Side-chain substitutions in a minibinder against a SleB domain cell wall hydrolase

The binder covered a largely helical surface of the cell wall hydrolase SleB domain-containing protein, where charged side chains bordered a patch of nonpolar and aromatic ones. All structures and binding outcomes described here came from computational prediction, and none was measured experimentally.

Target sequence: MTTTEATLLSLAIAASCMVADKMYSKEFEYITNLKLKEEKLKEEFAINDEDKIKSYIALCKRRKNCRAVAEAIYYEARSESRIGMQGVAFTILNRAMNPTRWPNTPYSVVYYKCQFSYTCDGSRKQGFKEKDKWDLANIVAYRAINRLSSDPTNGADHYYAPHRVSKPYWAKKMRKTAKLGNHVFYKS

Starting binder, 67 residues: MKYVEKLKKAKTKKELIKVIIEIAEKHDNEEALDQFTKTILNIDELTFEEVLEEMIEAAEIVDKELQ

This is the structural model for those sequences.
Amino acid sequence: MTTTEATLLSLAIAASCMVADKMYSKEFEYITNLKLKEEKLKEEFAINDEDKIKSYIALCKRRKNCRAVAEAIYYEARSESRIGMQGVAFTILNRAMNPTRWPNTPYSVVYYKCQFSYTCDGSRKQGFKEKDKWDLANIVAYRAINRLSSDPTNGADHYYAPHRVSKPYWAKKMRKTAKLGNHVFYKS
Amino acid sequence: MKYVEKLKKAKTKKELIKVIIEIAEKHDNEEALDQFTKTILNIDELTFEEVLEEMIEAAEIVDKELQ
């Protein structure tokens, strides 16, 4: 083998190893990030079985009411902590339990008169690009609907985010019942 | 009986849950999904055999629709 042939072979081997190494590093990082996300979700919800968590997500996506609550959490609170998301979920459930003012299902409450603006302003066309937040929203919705979590809002049926909007007129006439993350909750 | 046979091959609750996840991702049968939800909610209080029995009953509904 000539010096030139040995050099070319060595460069080809090195290039192949670099490509393979990058591919394995990317896959390992992806798998590691998935495991870290699953561990964080288990700790956040105090659930001891990751397969149970996955079942909550799969079942919620197939159930009209659960999916609607999860969608509302995603668009209204995906940047919030779990407890803030739970507050949005229970606001919807509390409205559904008051049929004199709202429709009597979580699905119909979410889509009632554009009260959740994402249902009317075209935002839904974006889908669920933040998959980890979408998964989290489904877990929160599933737990709330199936009474695996309790109402952290003390019966609230309204909320707003002071860092995003000025205090609404209705908040001046209602009782503040909780502050969860960046959302302030009120009962009418 | 596609899903019933998958359930019968399972040896752990974990394996049973994986079959339920597959069904929930692929099928939209409300009666079966309602039963799977109830079984999952109580899964820690049920034995493996109790979970298997409840899941088989619901999976039969899905399997009959596939025929």

The binder's second helix lay along target residues Asp51 to Arg62, while its third reached Lys52, Tyr56, Arg63, Tyr142, Asn146 and Leu148. Each step modified, and was compared with, the best design so far, called the parent sequence. Substituted residues always belong to the binder.

Step 1. Isoleucine 43, a third-helix residue that only grazed the target's Lys52, was changed to aspartate. Predicted binding was greatly reduced, and the model could no longer place the binder reliably. Although aspartate can pair with lysine, the hydrophobic isoleucine may have been needed to support the binder's own fold.

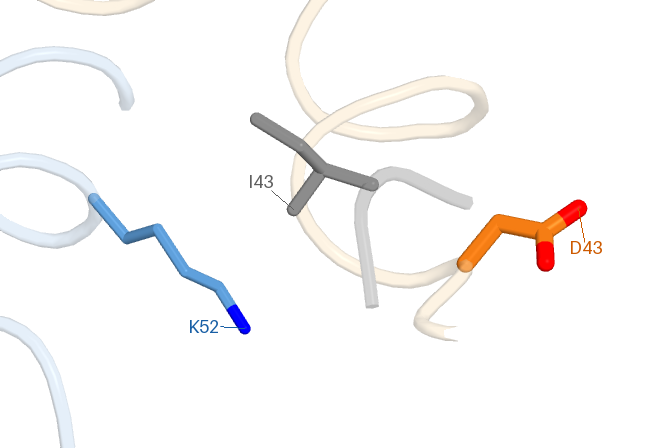
Isoleucine 43 to aspartate near Lys52, with the old side chain in gray, the new one in orange and target residues in blue. Each close-up shows one of several predicted models, with close polar atoms joined by dashes; the description keeps to bonds found in a majority of the models.

Step 2. Lysine 26, in the second helix and marginally in contact with the target's Arg62, became arginine. Predicted binding was essentially unchanged, and the parent sequence was retained. Arginine kept both the positive charge and the marginal contact.

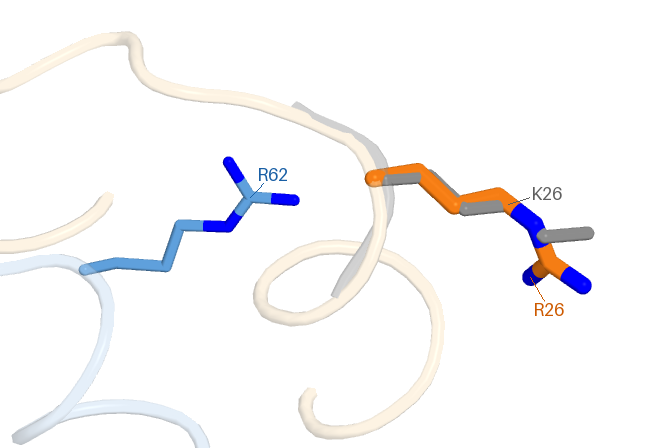
Lysine 26 to arginine, with the target's Arg62.

Step 3. Alanine 24 to valine was combined with isoleucine 43 to aspartate. Ala24, in the second helix, had rested on the target's Ala58 and made a backbone hydrogen bond to Arg62; Ile43 had grazed Lys52. Computed binding went down sharply, leaving no dependable complex. Asp43 alone had done the same, so the effect of valine could not be judged.

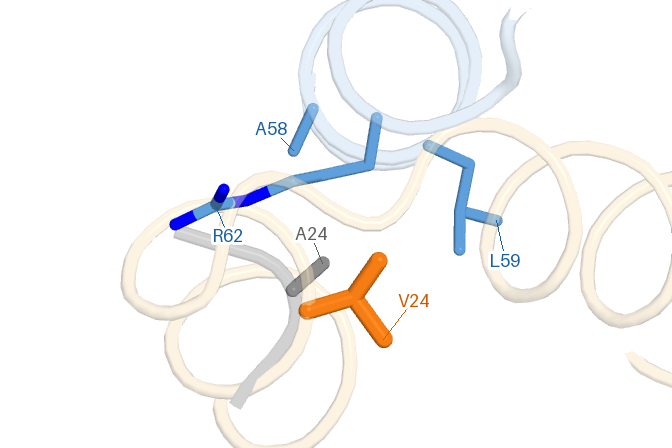
Alanine 24 to valine, with the target's Ala58, Leu59 and Arg62.

Step 4. Aspartate 34 to glutamate was paired with valine 51 to alanine. Asp34, in the third helix, had formed a salt bridge with the target's Arg63, whereas the binder's fourth-helix Val51 had no persistent target contact. The modelled interaction got stronger, and this variant became the parent sequence. Glu34 only brushed Arg63 and Ala51 stayed off the interface, so the contacts did not explain the gain, and neither substitution could be credited alone.

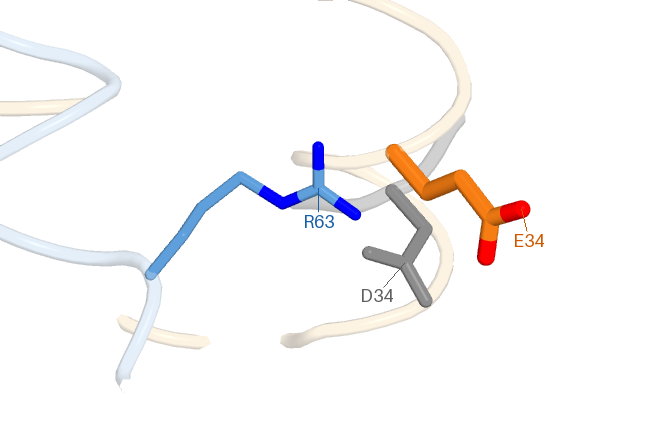
Aspartate 34 to glutamate, with the target's Arg63.

Step 5. Alanine 24, now lying against the target's Ala58 and Leu59 with its backbone bonded to Arg62, was changed to valine alone. This was predicted to diminish binding, and it was discarded. Valine kept those contacts and added packing on Arg62, which also gained packing and a salt bridge from the binder's Asp28. Despite these additions, a branched side chain may have suited this close helical approach less well than alanine.

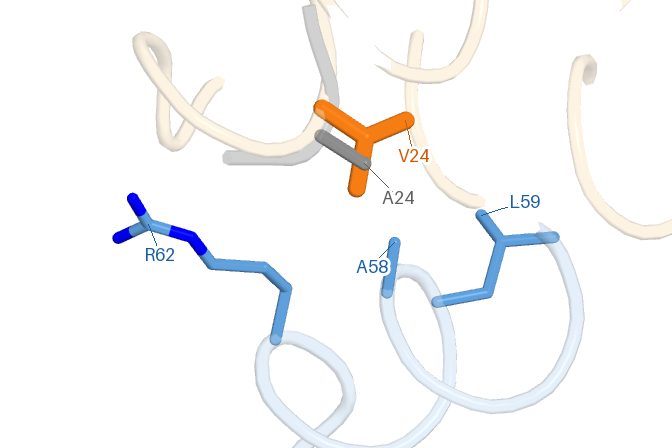
Alanine 24 to valine, beside the target's Ala58, Leu59 and Arg62.

Step 6. Lysine 14 to glutamate accompanied glutamate 30 to glutamine. Lys14, in the second helix, had packed against the target's Asp51, and Glu30, in the third, had lightly touched Arg63 and Lys64. The modelled interaction got much weaker, with no trustworthy placement. Either repulsion between Glu14 and Asp51 or the loss of a negative charge near two basic residues could have contributed.

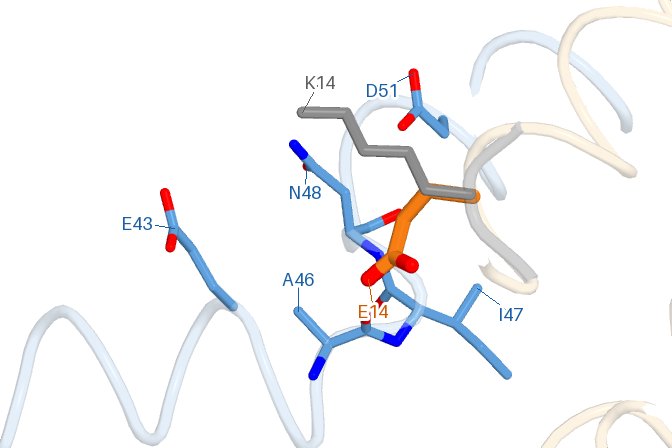
Lysine 14 to glutamate, with the target's Glu43, Ala46, Ile47, Asn48 and Asp51.

Step 7. Isoleucine 17 to glutamine and threonine 37 to glutamine altered the second and third helices, respectively. Ile17 had leaned on the target's Asp51 and Thr37 on Tyr142. Computed binding fell steeply, and the binder's position became uncertain. Lost hydrophobic packing at 17 or excess length at 37 may have been responsible.

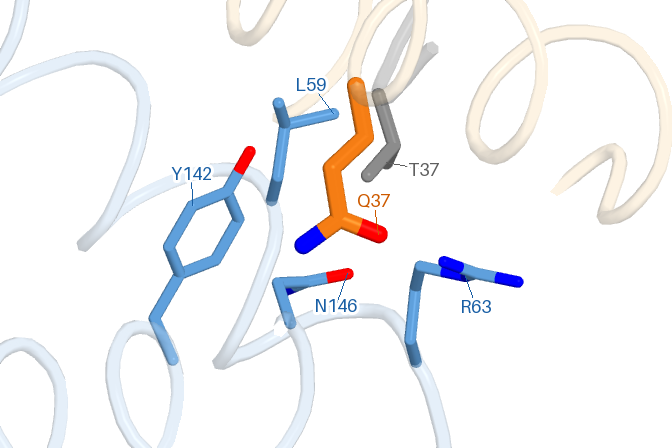
Threonine 37 to glutamine, with the target's Leu59, Arg63, Tyr142 and Asn146.

Step 8. Phenylalanine 36 to tyrosine was tested with isoleucine 43 to aspartate, both in the third helix. Phe36 had scarcely reached the target's Leu59, while Ile43 packed on Lys52 in this parent sequence. Predicted binding was severely reduced, and no credible complex emerged. Asp43 probably sufficed for this result, leaving the effect of tyrosine's hydroxyl unknown.

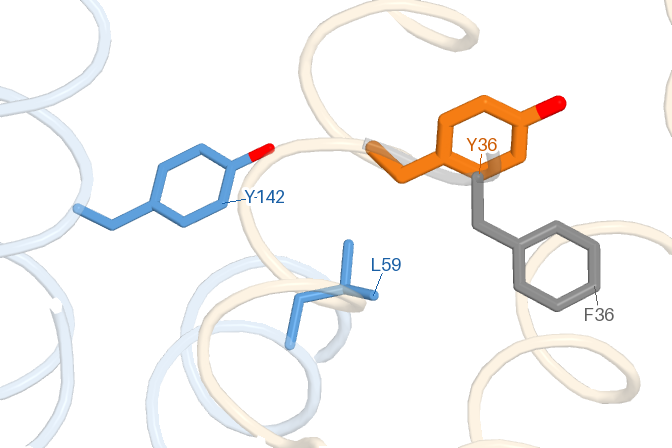
Phenylalanine 36 to tyrosine, with the target's Leu59 and Tyr142.

Step 9. Leucine 33, which packed from the third helix against the target's Arg62 and Arg63, became methionine. The substitution was predicted to boost binding greatly and was carried forward. Met33 lay against Leu59 and Arg62, suggesting that its flexible, unbranched chain reached the nonpolar patch more easily. The binder's His27 gained a backbone hydrogen bond to Arg62, and Glu30 packed on Arg63 and bonded to the backbone of Lys64. Packing of Ala24 on Leu59 and of Ile43 on Lys52 was lost.

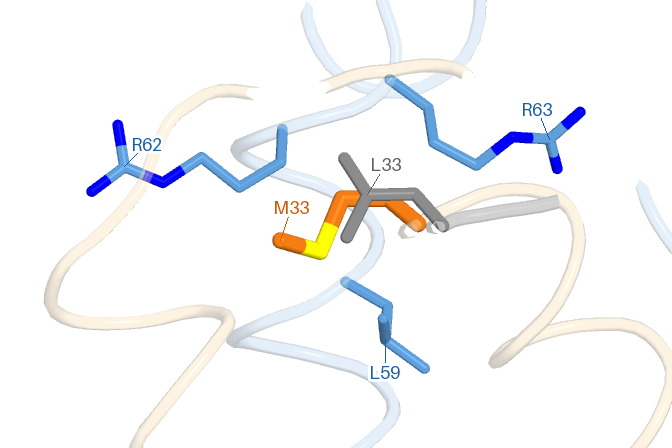
Leucine 33 to methionine, with the target's Leu59, Arg62 and Arg63.

Step 10. Threonine 37, resting on the target's Tyr142, was changed to asparagine. Computed binding went up, and the variant became the parent sequence. Asn37 packed on Arg63 and Tyr142 and hydrogen-bonded to Tyr142 and Asn146, while the binder's Ile40 gained contact with Leu59. A short amide, able to donate and accept hydrogen bonds, apparently matched these polar partners well.

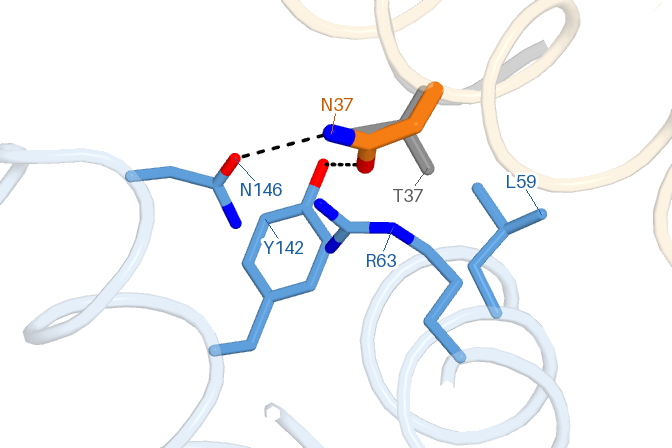
Threonine 37 to asparagine, with the target's Leu59, Arg63, Tyr142 and Asn146.

Step 11. Glutamate 34 to lysine was combined with asparagine 37 to glutamate. Both original residues had packed on the target's Arg63; Glu34 by now also formed a salt bridge with it, and Asn37 bonded to Tyr142 and Asn146. The modelled interaction got weaker, so the parent sequence stood. Lys34 kept the packing but lost the salt bridge. Arg63 paired instead with the binder's Glu37 and Glu30, the latter losing its packing on Lys64. Glu37 retained the hydrogen bond to Asn146 but not to Tyr142. That loss, or a positive charge beside Arg63, may have outweighed the new pairings.

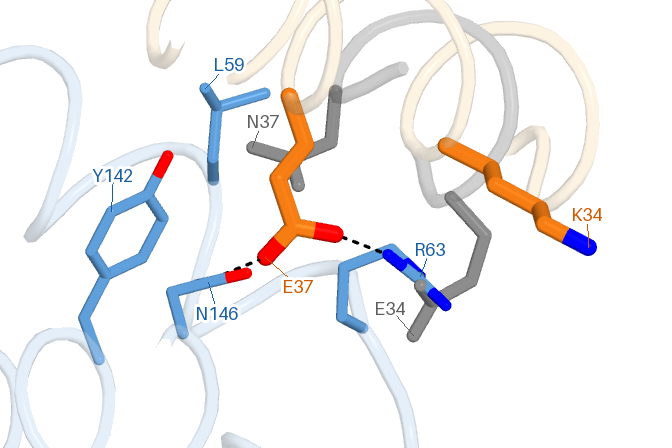
Asparagine 37 to glutamate and glutamate 34 to lysine, with the target's Leu59, Arg63, Tyr142 and Asn146.

Step 12. Isoleucine 21, seated in the second helix against the target's Asp51, Lys54 and Ser55, became methionine. Predicted binding was drastically reduced, and the model found no convincing arrangement. Since both residues are hydrophobic, the compact, branched shape of isoleucine probably mattered.

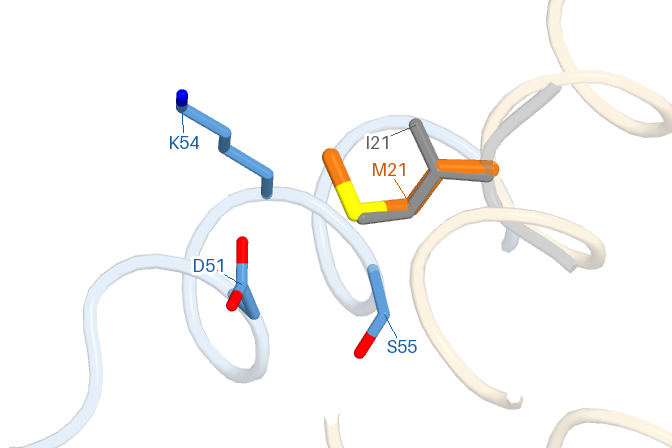
Isoleucine 21 to methionine, with the target's Asp51, Lys54 and Ser55.

Step 13. Lysine 14 to histidine and isoleucine 20 to tyrosine both altered the second helix. Lys14 had packed and formed a salt bridge with the target's Asp51, while Ile20 had just brushed Leu59. The pair was predicted to diminish binding markedly, and the complex was poorly defined. Histidine, shorter and mostly neutral, may have lost the charge pairing, or tyrosine may have been too bulky.

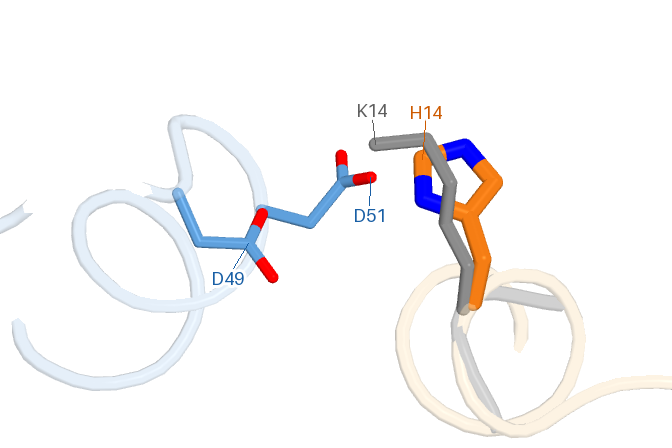
Lysine 14 to histidine, with the target's Asp49 and Asp51.

Step 14. Lysine 18 to asparagine accompanied alanine 24 to tyrosine in the same helix. Lys18 had lain against the target's Asp51, and Ala24 had touched Ala58 and bonded through its backbone to Arg62. Computed binding went far down, without a reliable placement. Crowding at 24 would fit the valine result, although removing a positive charge near Asp51 could also have contributed.

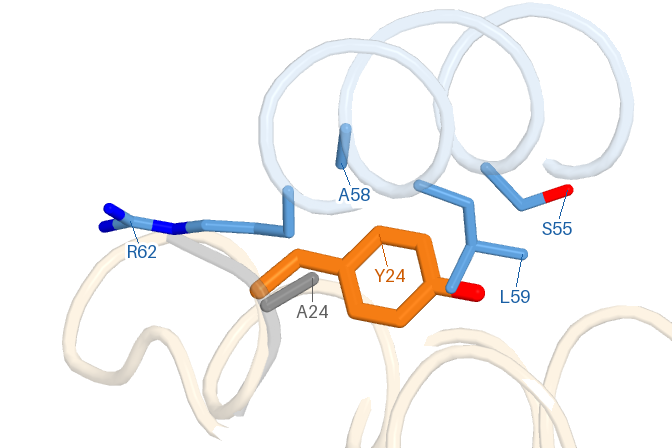
Alanine 24 to tyrosine, with the target's Ser55, Ala58, Leu59 and Arg62.

Step 15. Isoleucine 43, again only grazing the target's Lys52, was changed to glutamine. The modelled interaction got far weaker, and the binder's position was unresolved. A neutral polar residue thus behaved like aspartate, suggesting that the loss of hydrophobic packing, perhaps within the binder, mattered more than charge.

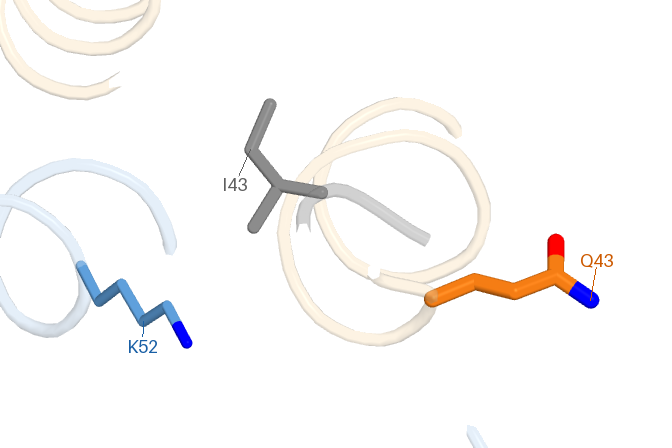
Isoleucine 43 to glutamine, with the target's Lys52.

The best design was that of step 10, which carried leucine 33 to methionine, aspartate 34 to glutamate, threonine 37 to asparagine and valine 51 to alanine. Its interface was modelled with confidence, and predicted binding was greatly improved over the start.

Final binder: MKYVEKLKKAKTKKELIKVIIEIAEKHDNEEAMEQFNKTILNIDELTFEEALEEMIEAAEIVDKELQ

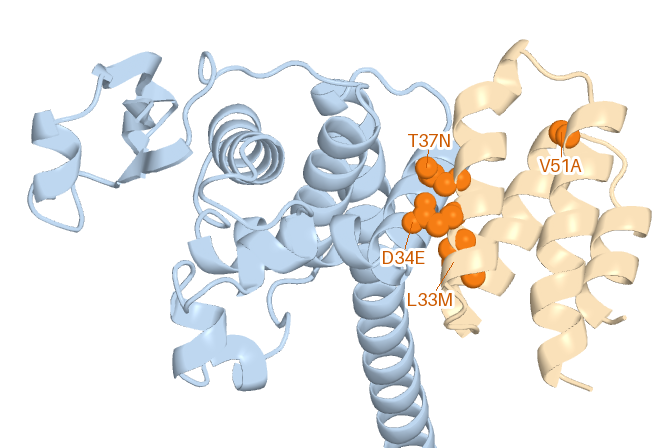
The whole final complex, with the target in pale blue, the binder in pale orange and side chains differing from the start as orange spheres.

The predictions favored a binder with flexible, nonpolar methionine at 33 against the target's Leu59 and Arg62, and a short amide at 37 bonding to Tyr142 and Asn146. Branched isoleucine suited 21, and small alanine suited 24, where the backbone met Arg62. The favored design also set Lys14, Ile17 and Lys18 against the target's Asp51, and Glu30 and Glu34 beside Arg63, although these were never varied singly. Its Ile40 and Leu41, covering the target's Tyr56, Leu59, Tyr142 and Leu148, and its Asp44, paired with Lys52, went untested. The predictions argued against added bulk at 24, methionine at 21 and polar residues at 43, however slight that position's target contact, and more tentatively against giving up the positive charges near Asp51 or placing one beside Arg63.